Client: The target is an HMA domain-containing protein from Sporocytophaga: METLQFKTNIKCGACVEKAGKALDEASEIKEWNVDINSNDKILTVKGDNISQEVVQKTLDKAGYKIVS

The starting nanobody, numbered sequentially along its chain: QVQLQESGGGLVQAGGSLTLSCAVSGLKSDSYGGGWFRQAPGKEREFVAAISRSGDSTYYTDSVKGRFTISRDNAKNTVFLQMNSLKPEDTAVYYCAAIYGSGLRFWREEKYVHYWGQGTQVTVSS

A model of the two together, with the target as the first chain:
Amino acid sequence: METLQFKTNIKCGACVEKAGKALDEASEIKEWNVDINSNDKILTVKGDNISQEVVQKTLDKAGYKIVS
Amino acid sequence: QVQLQESGGGLVQAGGSLTLSCAVSGLKSDSYGGGWFRQAPGKEREFVAAISRSGDSTYYTDSVKGRFTISRDNAKNTVFLQMNSLKPEDTAVYYCAAIYGSGLRFWREEKYVHYWGQGTQVTVSS
Repeated sequence: METLQFKTNIKCGACVEKAGKALDEASEIKEWNVDINSNDKILTVKGDNISQEVVQKTLDKAGYKIVS
Repeated sequence: QVQLQESGGGLVQAGGSLTLSCAVSGLKSDSYGGGWFRQAPGKEREFVAAISRSGDSTYYTDSVKGRFTISRDNAKNTVFLQMNSLKPEDTAVYYCAAIYGSGLRFWREEKYVHYWGQGTQVTVSS
């Protein structure tokens, strides 16, 4: 079980709902959280065989991205 | 802004019951996991209970299993902690907490909790 963190553009509750549906569907991602109250909108993911590429592709499906 | 406001704390005799409530604003009711921590005087804040976004899954620290029940009412955007069979060692400030995400493993590490209430005092007299 790996834990990775990313800065994102997931800015609001509706954004989390949409991004969360895509995150829930990715088999590598077992659990996730997003701190939308912070400036960086940090997404934390837990799972097996997670990479930045997996997360980036997953967020792209929902119209969101890793920032910086 | 996100605000978590606890209520229901107070003084109660050992063996008694209290219900804590946490009114949540600034988060959509089905988009966050809810939880409770507590901090007794001179001790570290410890996890008590958590409930998933849907309410289908709950998790409790061992010392409260069978006595405490966490629940939620998503229509009111409120998380509850029913505390039964209270003991003097349950005396603490109880904090409502929220995580915007899925899963219950994040509750094992306080650093992943992004939203906290101000705390409500629960005092259990012997």

Consultant: Every structure and outcome here is a computed prediction, and none is a laboratory measurement.

Client: What does Y115W in the binder's CDR3 do?

Consultant: Predicted affinity is about the same, so the starting design remains the parent. Y115 rests against the target's N37, whereas the larger tryptophan lies on G13 and the pose shifts. The binder's Y100 picks up packing on target E17 and W32 but loses G13 and its backbone hydrogen bond with V34. The gains and losses seem to cancel.

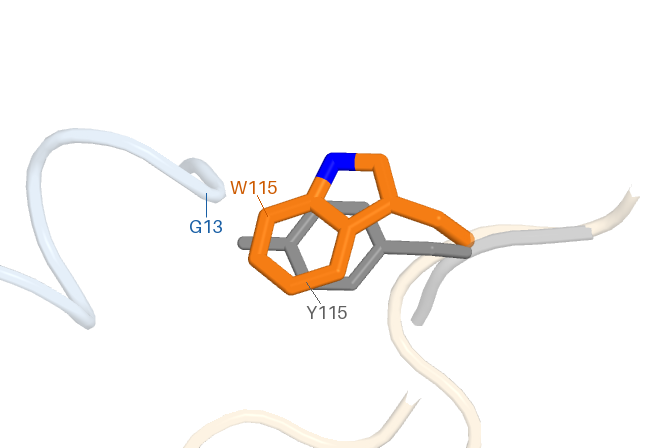
Y115W near target G13, with the old binder laid onto the new pose; the old side chain is gray, the new one orange and target residues blue. These views use one predicted model apiece and draw its polar contacts as dashes; some don't hold up in repeat predictions, and the text doesn't count them.

Client: And R53E/S102A, in CDR2 and CDR3?

Consultant: That variant comes out behind in the prediction, with no reliable pose. In the parent, R53 forms a salt bridge with target D24, and S102 hydrogen-bonds to and packs against target W32. Glutamate would face a like charge, and alanine lacks serine's hydroxyl, so either could contribute.

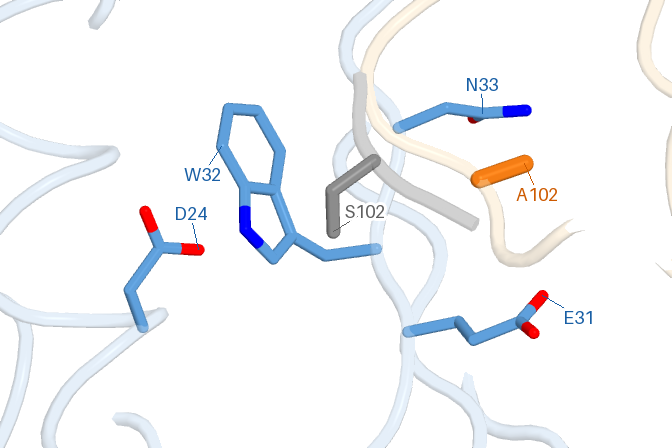
S102A with target D24, E31, W32 and N33, the variant laid onto the earlier design's pose.

Client: What about I99P in CDR3?

Consultant: By the model, it is less likely to bind. I99 packs against target N33, and the proline version cannot be placed with confidence. Proline restricts the backbone and removes an amide hydrogen, which may distort the stretch of loop that follows.

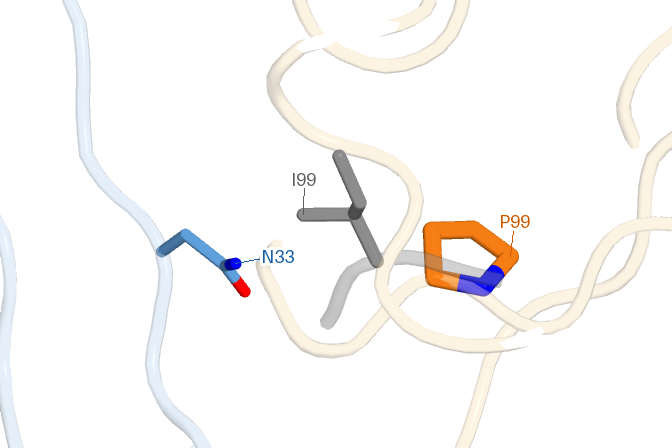
I99P beside target N33.

Client: How does R105S/R108T fare, both in CDR3?

Consultant: Predicted affinity is higher, and this becomes the parent. R105 makes a salt bridge with target E31 but also lies against the positively charged K46. Serine keeps the backbone hydrogen bond to E31 and hydrogen-bonds to both E31 and K46, so a small neutral hydroxyl may suit this mixed-charge pair. The binder's S102 also gains a bond to the target's W32 backbone. Position 108 has no stable contact before or after, but its share cannot be separated out.

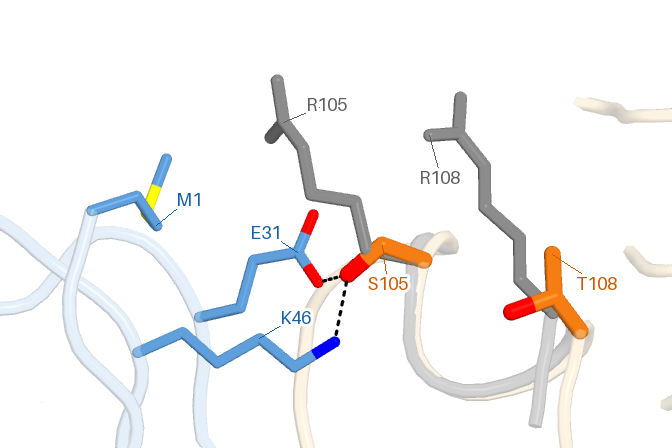
R105S/R108T with target M1, E31 and K46.

Client: Then S105Q on that parent?

Consultant: It falls behind in the prediction. Glutamine retains the backbone bond to target E31, but only packs against E31 and K46 where serine hydrogen-bonds to them. A new bond from binder Y115 to target N37 is among gains that do not compensate. The longer side chain probably places its polar group less well.

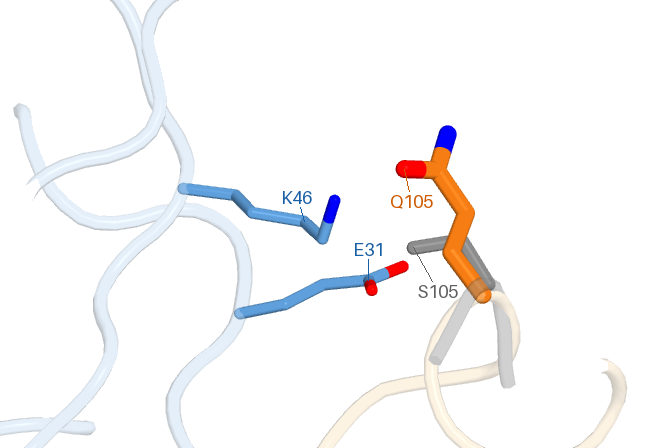
S105Q between target E31 and K46.

Client: What happens with S105A/F106G?

Consultant: Predicted affinity is far lower, and no dependable pose emerges. Alanine removes the hydroxyl serving target E31 and K46. Glycine removes the CDR3 ring that spreads over target E31, W32, N33, T44 and K46, and makes the loop more flexible. Both losses are plausible causes.

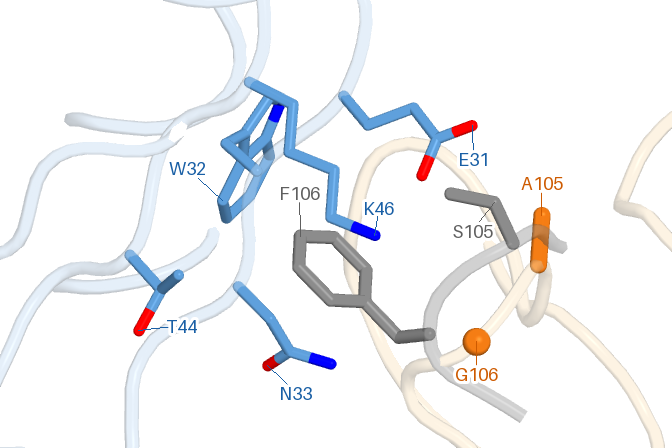
S105A/F106G with target E31, W32, N33, T44 and K46.

Client: And G103S, in the same loop?

Consultant: The model rates it less likely to bind. G103 only grazes target E31, while serine packs on it and forms a hydrogen bond. However, binder S105 loses its backbone bond to E31, and Y115 leaves target N37. Glycine may permit a loop shape worth more than the added bond.

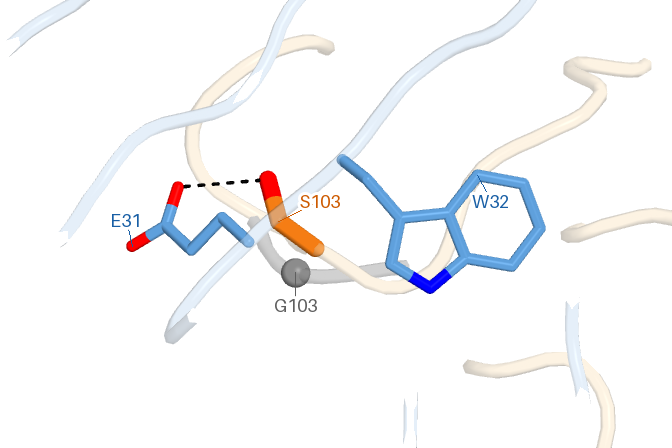
G103S near target E31 and W32.

Client: What does G101W/S102G give?

Consultant: Lower predicted affinity. G101 hardly meets the target, and tryptophan there reaches V16, E17 and W32. But glycine at 102 gives up serine's bonds and packing with target W32, whose backbone now pairs with binder G103. Binder Y100 also loses its backbone bond with target V34. The loop appears to slip out of register, through either substitution or both.

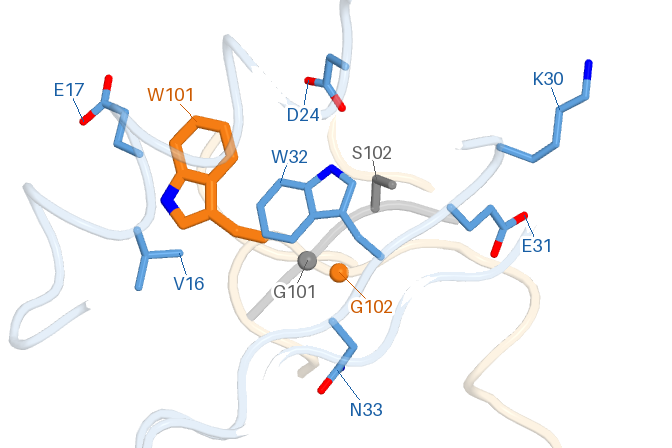
G101W/S102G with target V16, E17, W32 and neighboring residues.

Client: How about G101S/S102L?

Consultant: This pair comes out behind in the prediction. S101 packs on target N33, while binder I99 loses its contact there. L102 keeps the backbone pairing with target W32 and packs on K30 and W32, but has no hydroxyl for serine's other bonds. The contacts do not reveal which substitution is costly.

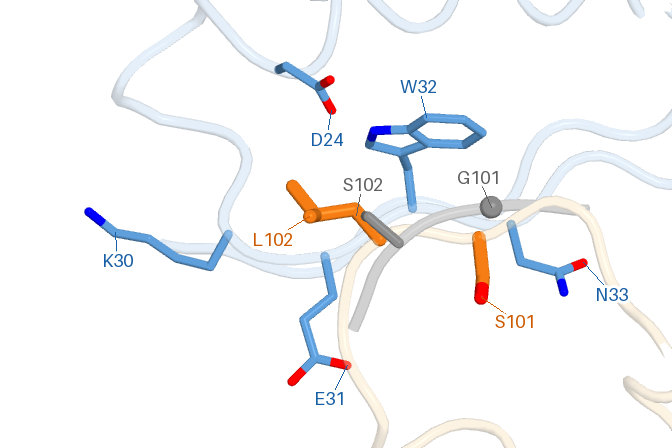
G101S/S102L with target K30, E31, W32 and N33.

Client: And R53Y/Y100R?

Consultant: Predicted affinity drops. Tyrosine at 53 gives up the salt bridge and scarcely reaches target D24. Y100 packs on target G13, V16 and I36 and pairs with the V34 backbone, whereas arginine only lies against V16 and E17, without a salt bridge. A charged group may suit this largely nonpolar patch poorly, though losing R53 could also explain the result.

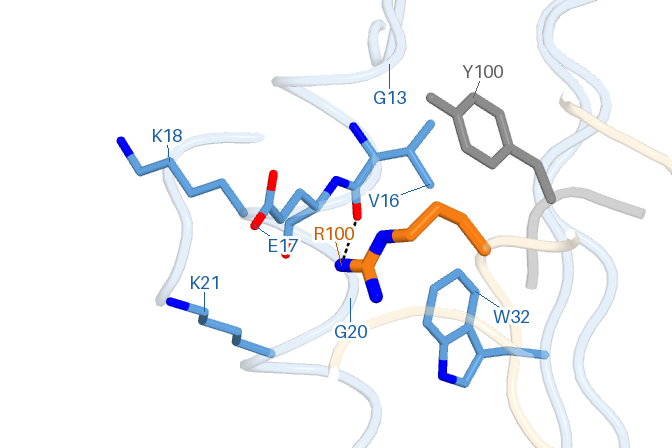
Y100R with target G13, V16, E17 and W32.

Client: What about G101E alone?

Consultant: It is less likely to bind, by the model, which settles on no clear pose. The parent's glycine sits lightly against target W32 and N33. All the replacements so far at 101 trail the parent, suggesting a need for glycine's small size or flexibility, although only this one is isolated.

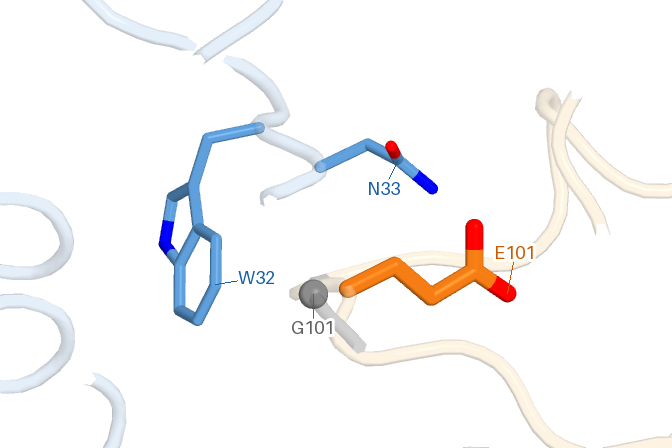
G101E near target W32 and N33.

Client: And Y112T, later in CDR3?

Consultant: The prediction puts it behind the parent, with an uncertain pose. Y112 packs against target T44 on a strand. The much shorter threonine probably cannot span that distance, and the ring may also help support the loop.

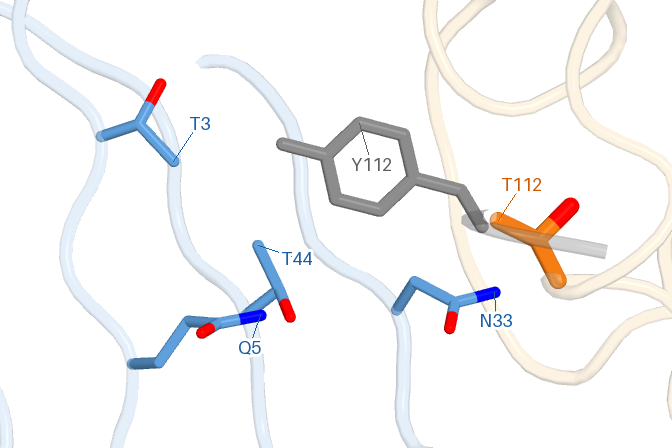
Y112T with target T3, Q5, N33 and T44.

Client: What comes of G103N/L104F?

Consultant: Predicted affinity is lower, and the binder finds no convincing placement. Both original residues only brush target E31, so little direct contact is at stake. Added bulk may disturb this bend in the loop, in line with G103S, but the phenylalanine's role is unresolved.

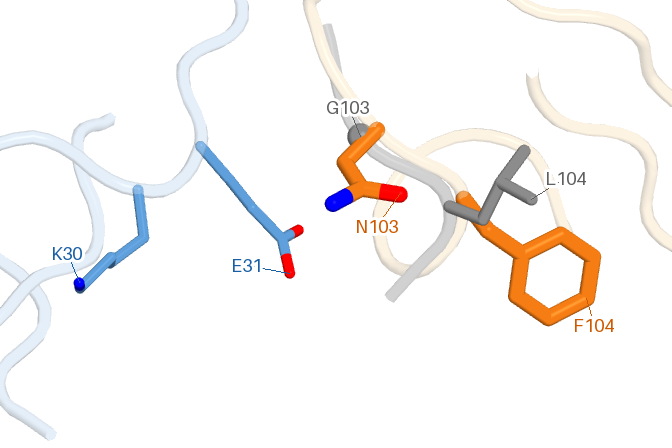
G103N/L104F near target K30 and E31.

Client: How does R53L/Y100R do?

Consultant: It trails in the prediction and yields no trustworthy pose. Leucine cannot make R53's salt bridge to target D24, and arginine replaces the ring lying on target G13, V16 and I36. As with R53Y/Y100R, the two effects remain entangled.

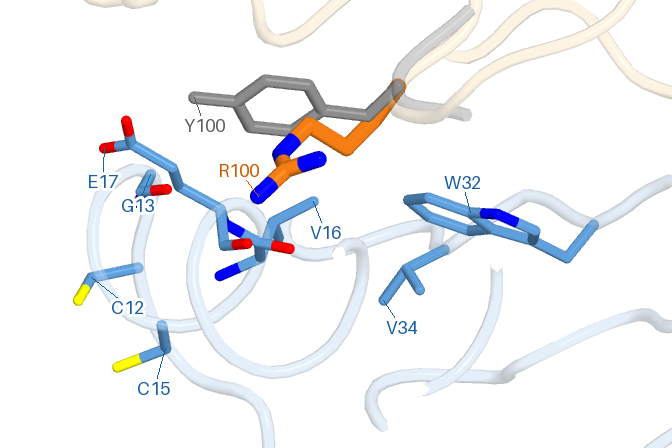
Y100R with target G13, V16, E17 and V34, the variant laid onto the earlier design's pose.

Client: And Y100L/S102L?

Consultant: Predicted affinity is far higher, making this the parent. L100 stays on target G13 and V16 while giving up I36 and the V34 backbone bond. L102 keeps the backbone pairing with target W32 and packs against it. Further along, binder K111 gains packing on target D35, and Y112 packs on and hydrogen-bonds to N33. Binder K28 loses its salt bridge to target E17, but binder D30 also escapes that like charge.

Leucine plausibly suits the nonpolar surfaces of V16 and W32 and lets the loop settle differently. Since S102L also appears in the unfavorable G101S/S102L, its value may depend on its neighbors, and neither leucine earns the credit alone.

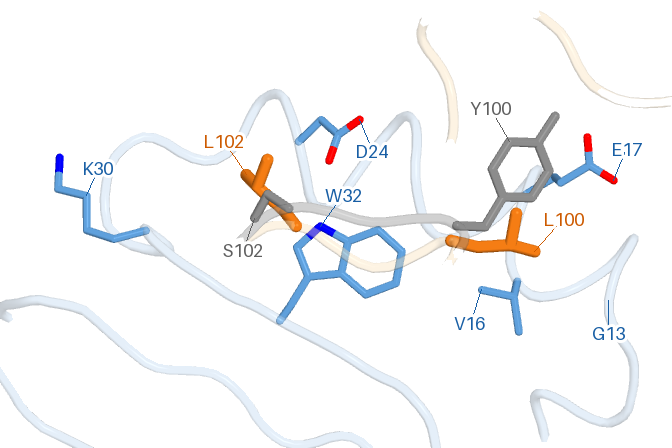
Y100L/S102L with target G13, V16, E17 and W32, the old binder laid onto the new pose.

Client: What does L102W/L104I do from there?

Consultant: It comes out far behind in the prediction. W102 keeps the backbone pairing with target W32 but loses leucine's packing, while I104 adds a backbone bond to target E31. The binder's K111 and Y112 lose their packing on D35 and N33, and its D30 again approaches target E17. Tryptophan may be too bulky, though the branched isoleucine could also strain the loop.

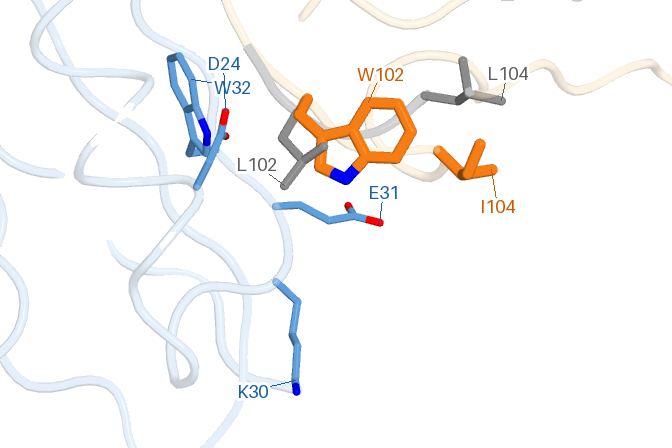
L102W/L104I with target D24, K30, E31 and W32.

Client: And F106I?

Consultant: By the model, binding becomes less likely. Phenylalanine covers target E31, W32, N33, T44 and K46, whereas isoleucine just skims E31 and T44. Binder Y115 gains contacts with target G13 and E17, but these do not make up the difference. This strand surface seems to need a broad, flat side chain beyond mere hydrophobicity.

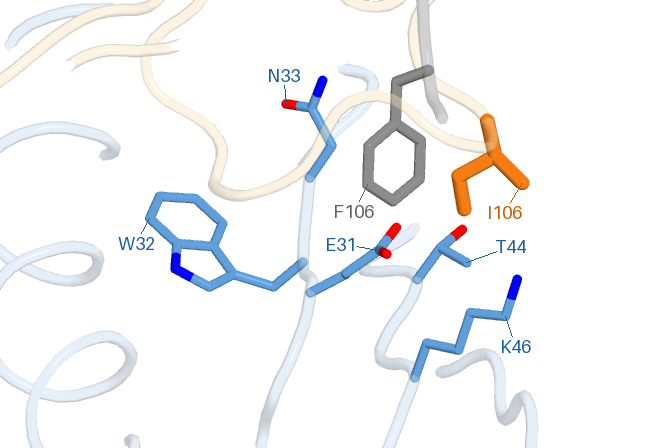
F106I over target E31, W32, N33, T44 and K46.

Client: What about L104S?

Consultant: It comes out ahead in the prediction and is carried forward as the parent. Neither leucine nor serine does more than graze target E31, so direct contact does not explain it. Elsewhere, binder S105 gains packing on target K46, and Y115 packs on G13 and hydrogen-bonds to E17, while L100 leaves G13 and F106 leaves K46. A small polar residue may be more comfortable at this seemingly exposed spot.

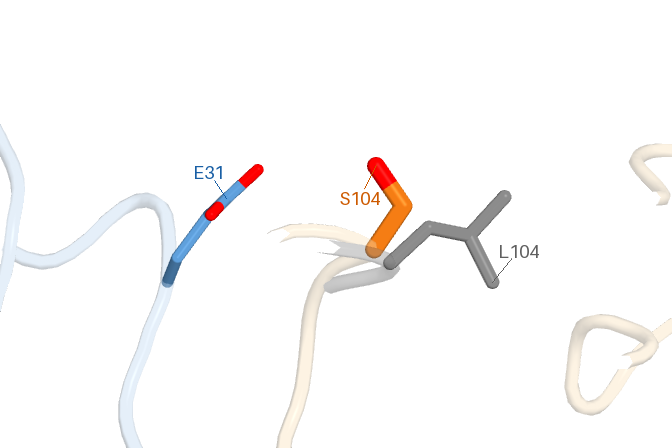
L104S beside target E31.

Client: And G26N/G103Y, in CDR1 and CDR3?

Consultant: Predicted affinity is far lower. G26 lightly touches target E17, and asparagine holds no lasting contact. Y103 packs on target E31, but binder S105 loses its packing on K46. These modest changes hardly explain so large a drop. Another replacement of G103 faring poorly points to loop shape, though G26N may contribute.

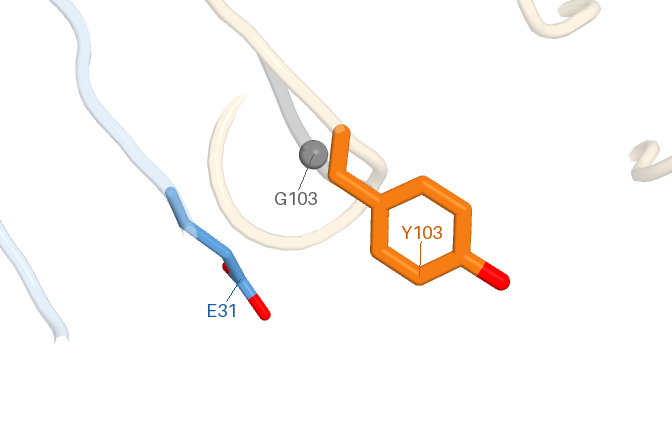
G103Y beside target E31.

Client: Which design is best overall?

Consultant: The one carrying Y100L/S102L/L104S/R105S/R108T, which is far ahead of the start in the prediction and has a confidently modelled interface.

Its sequence: QVQLQESGGGLVQAGGSLTLSCAVSGLKSDSYGGGWFRQAPGKEREFVAAISRSGDSTYYTDSVKGRFTISRDNAKNTVFLQMNSLKPEDTAVYYCAAILGLGSSFWTEEKYVHYWGQGTQVTVSS

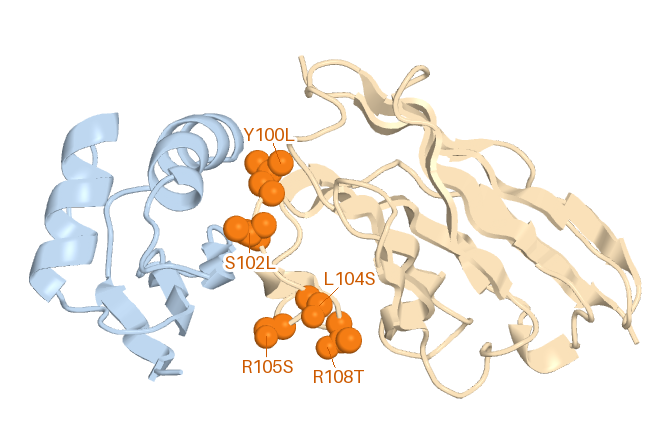
The whole final complex, with the target pale blue, the binder pale orange and the side chains that differ from the start as orange spheres.

Client: What does this target want from a binder?

Consultant: The predictions favor a CDR3 that follows the target's strand from E31 to V34 and reaches the helix bearing V16 and E17. At binder positions 100 and 102, they favor leucines together, one on V16 and E17, the other packing on W32 and pairing with its backbone. Position 105 does best with a short hydroxyl between target E31 and K46, and 106 with an aromatic ring across the strands. Tyrosine is preferred to threonine at 112, where it ends up on target N33.

Binder K111, H114 and Y115 extend the modelled interface to the target's D35–N37 loop and helix, with tryptophan about equal at 115 in the starting design. R53 supplies a positive charge for target D24 and looks worth keeping, although it is never changed alone.

The predictions also favor glycine at 101 and 103 and serine at 104. They argue against proline at 99, glutamine at 105 and smaller side chains at 106 or 112 and, less certainly because the substitutions come in pairs, against arginine at 100 and tryptophan at 102. An added contact seems to help little if it disturbs the rest of the loop.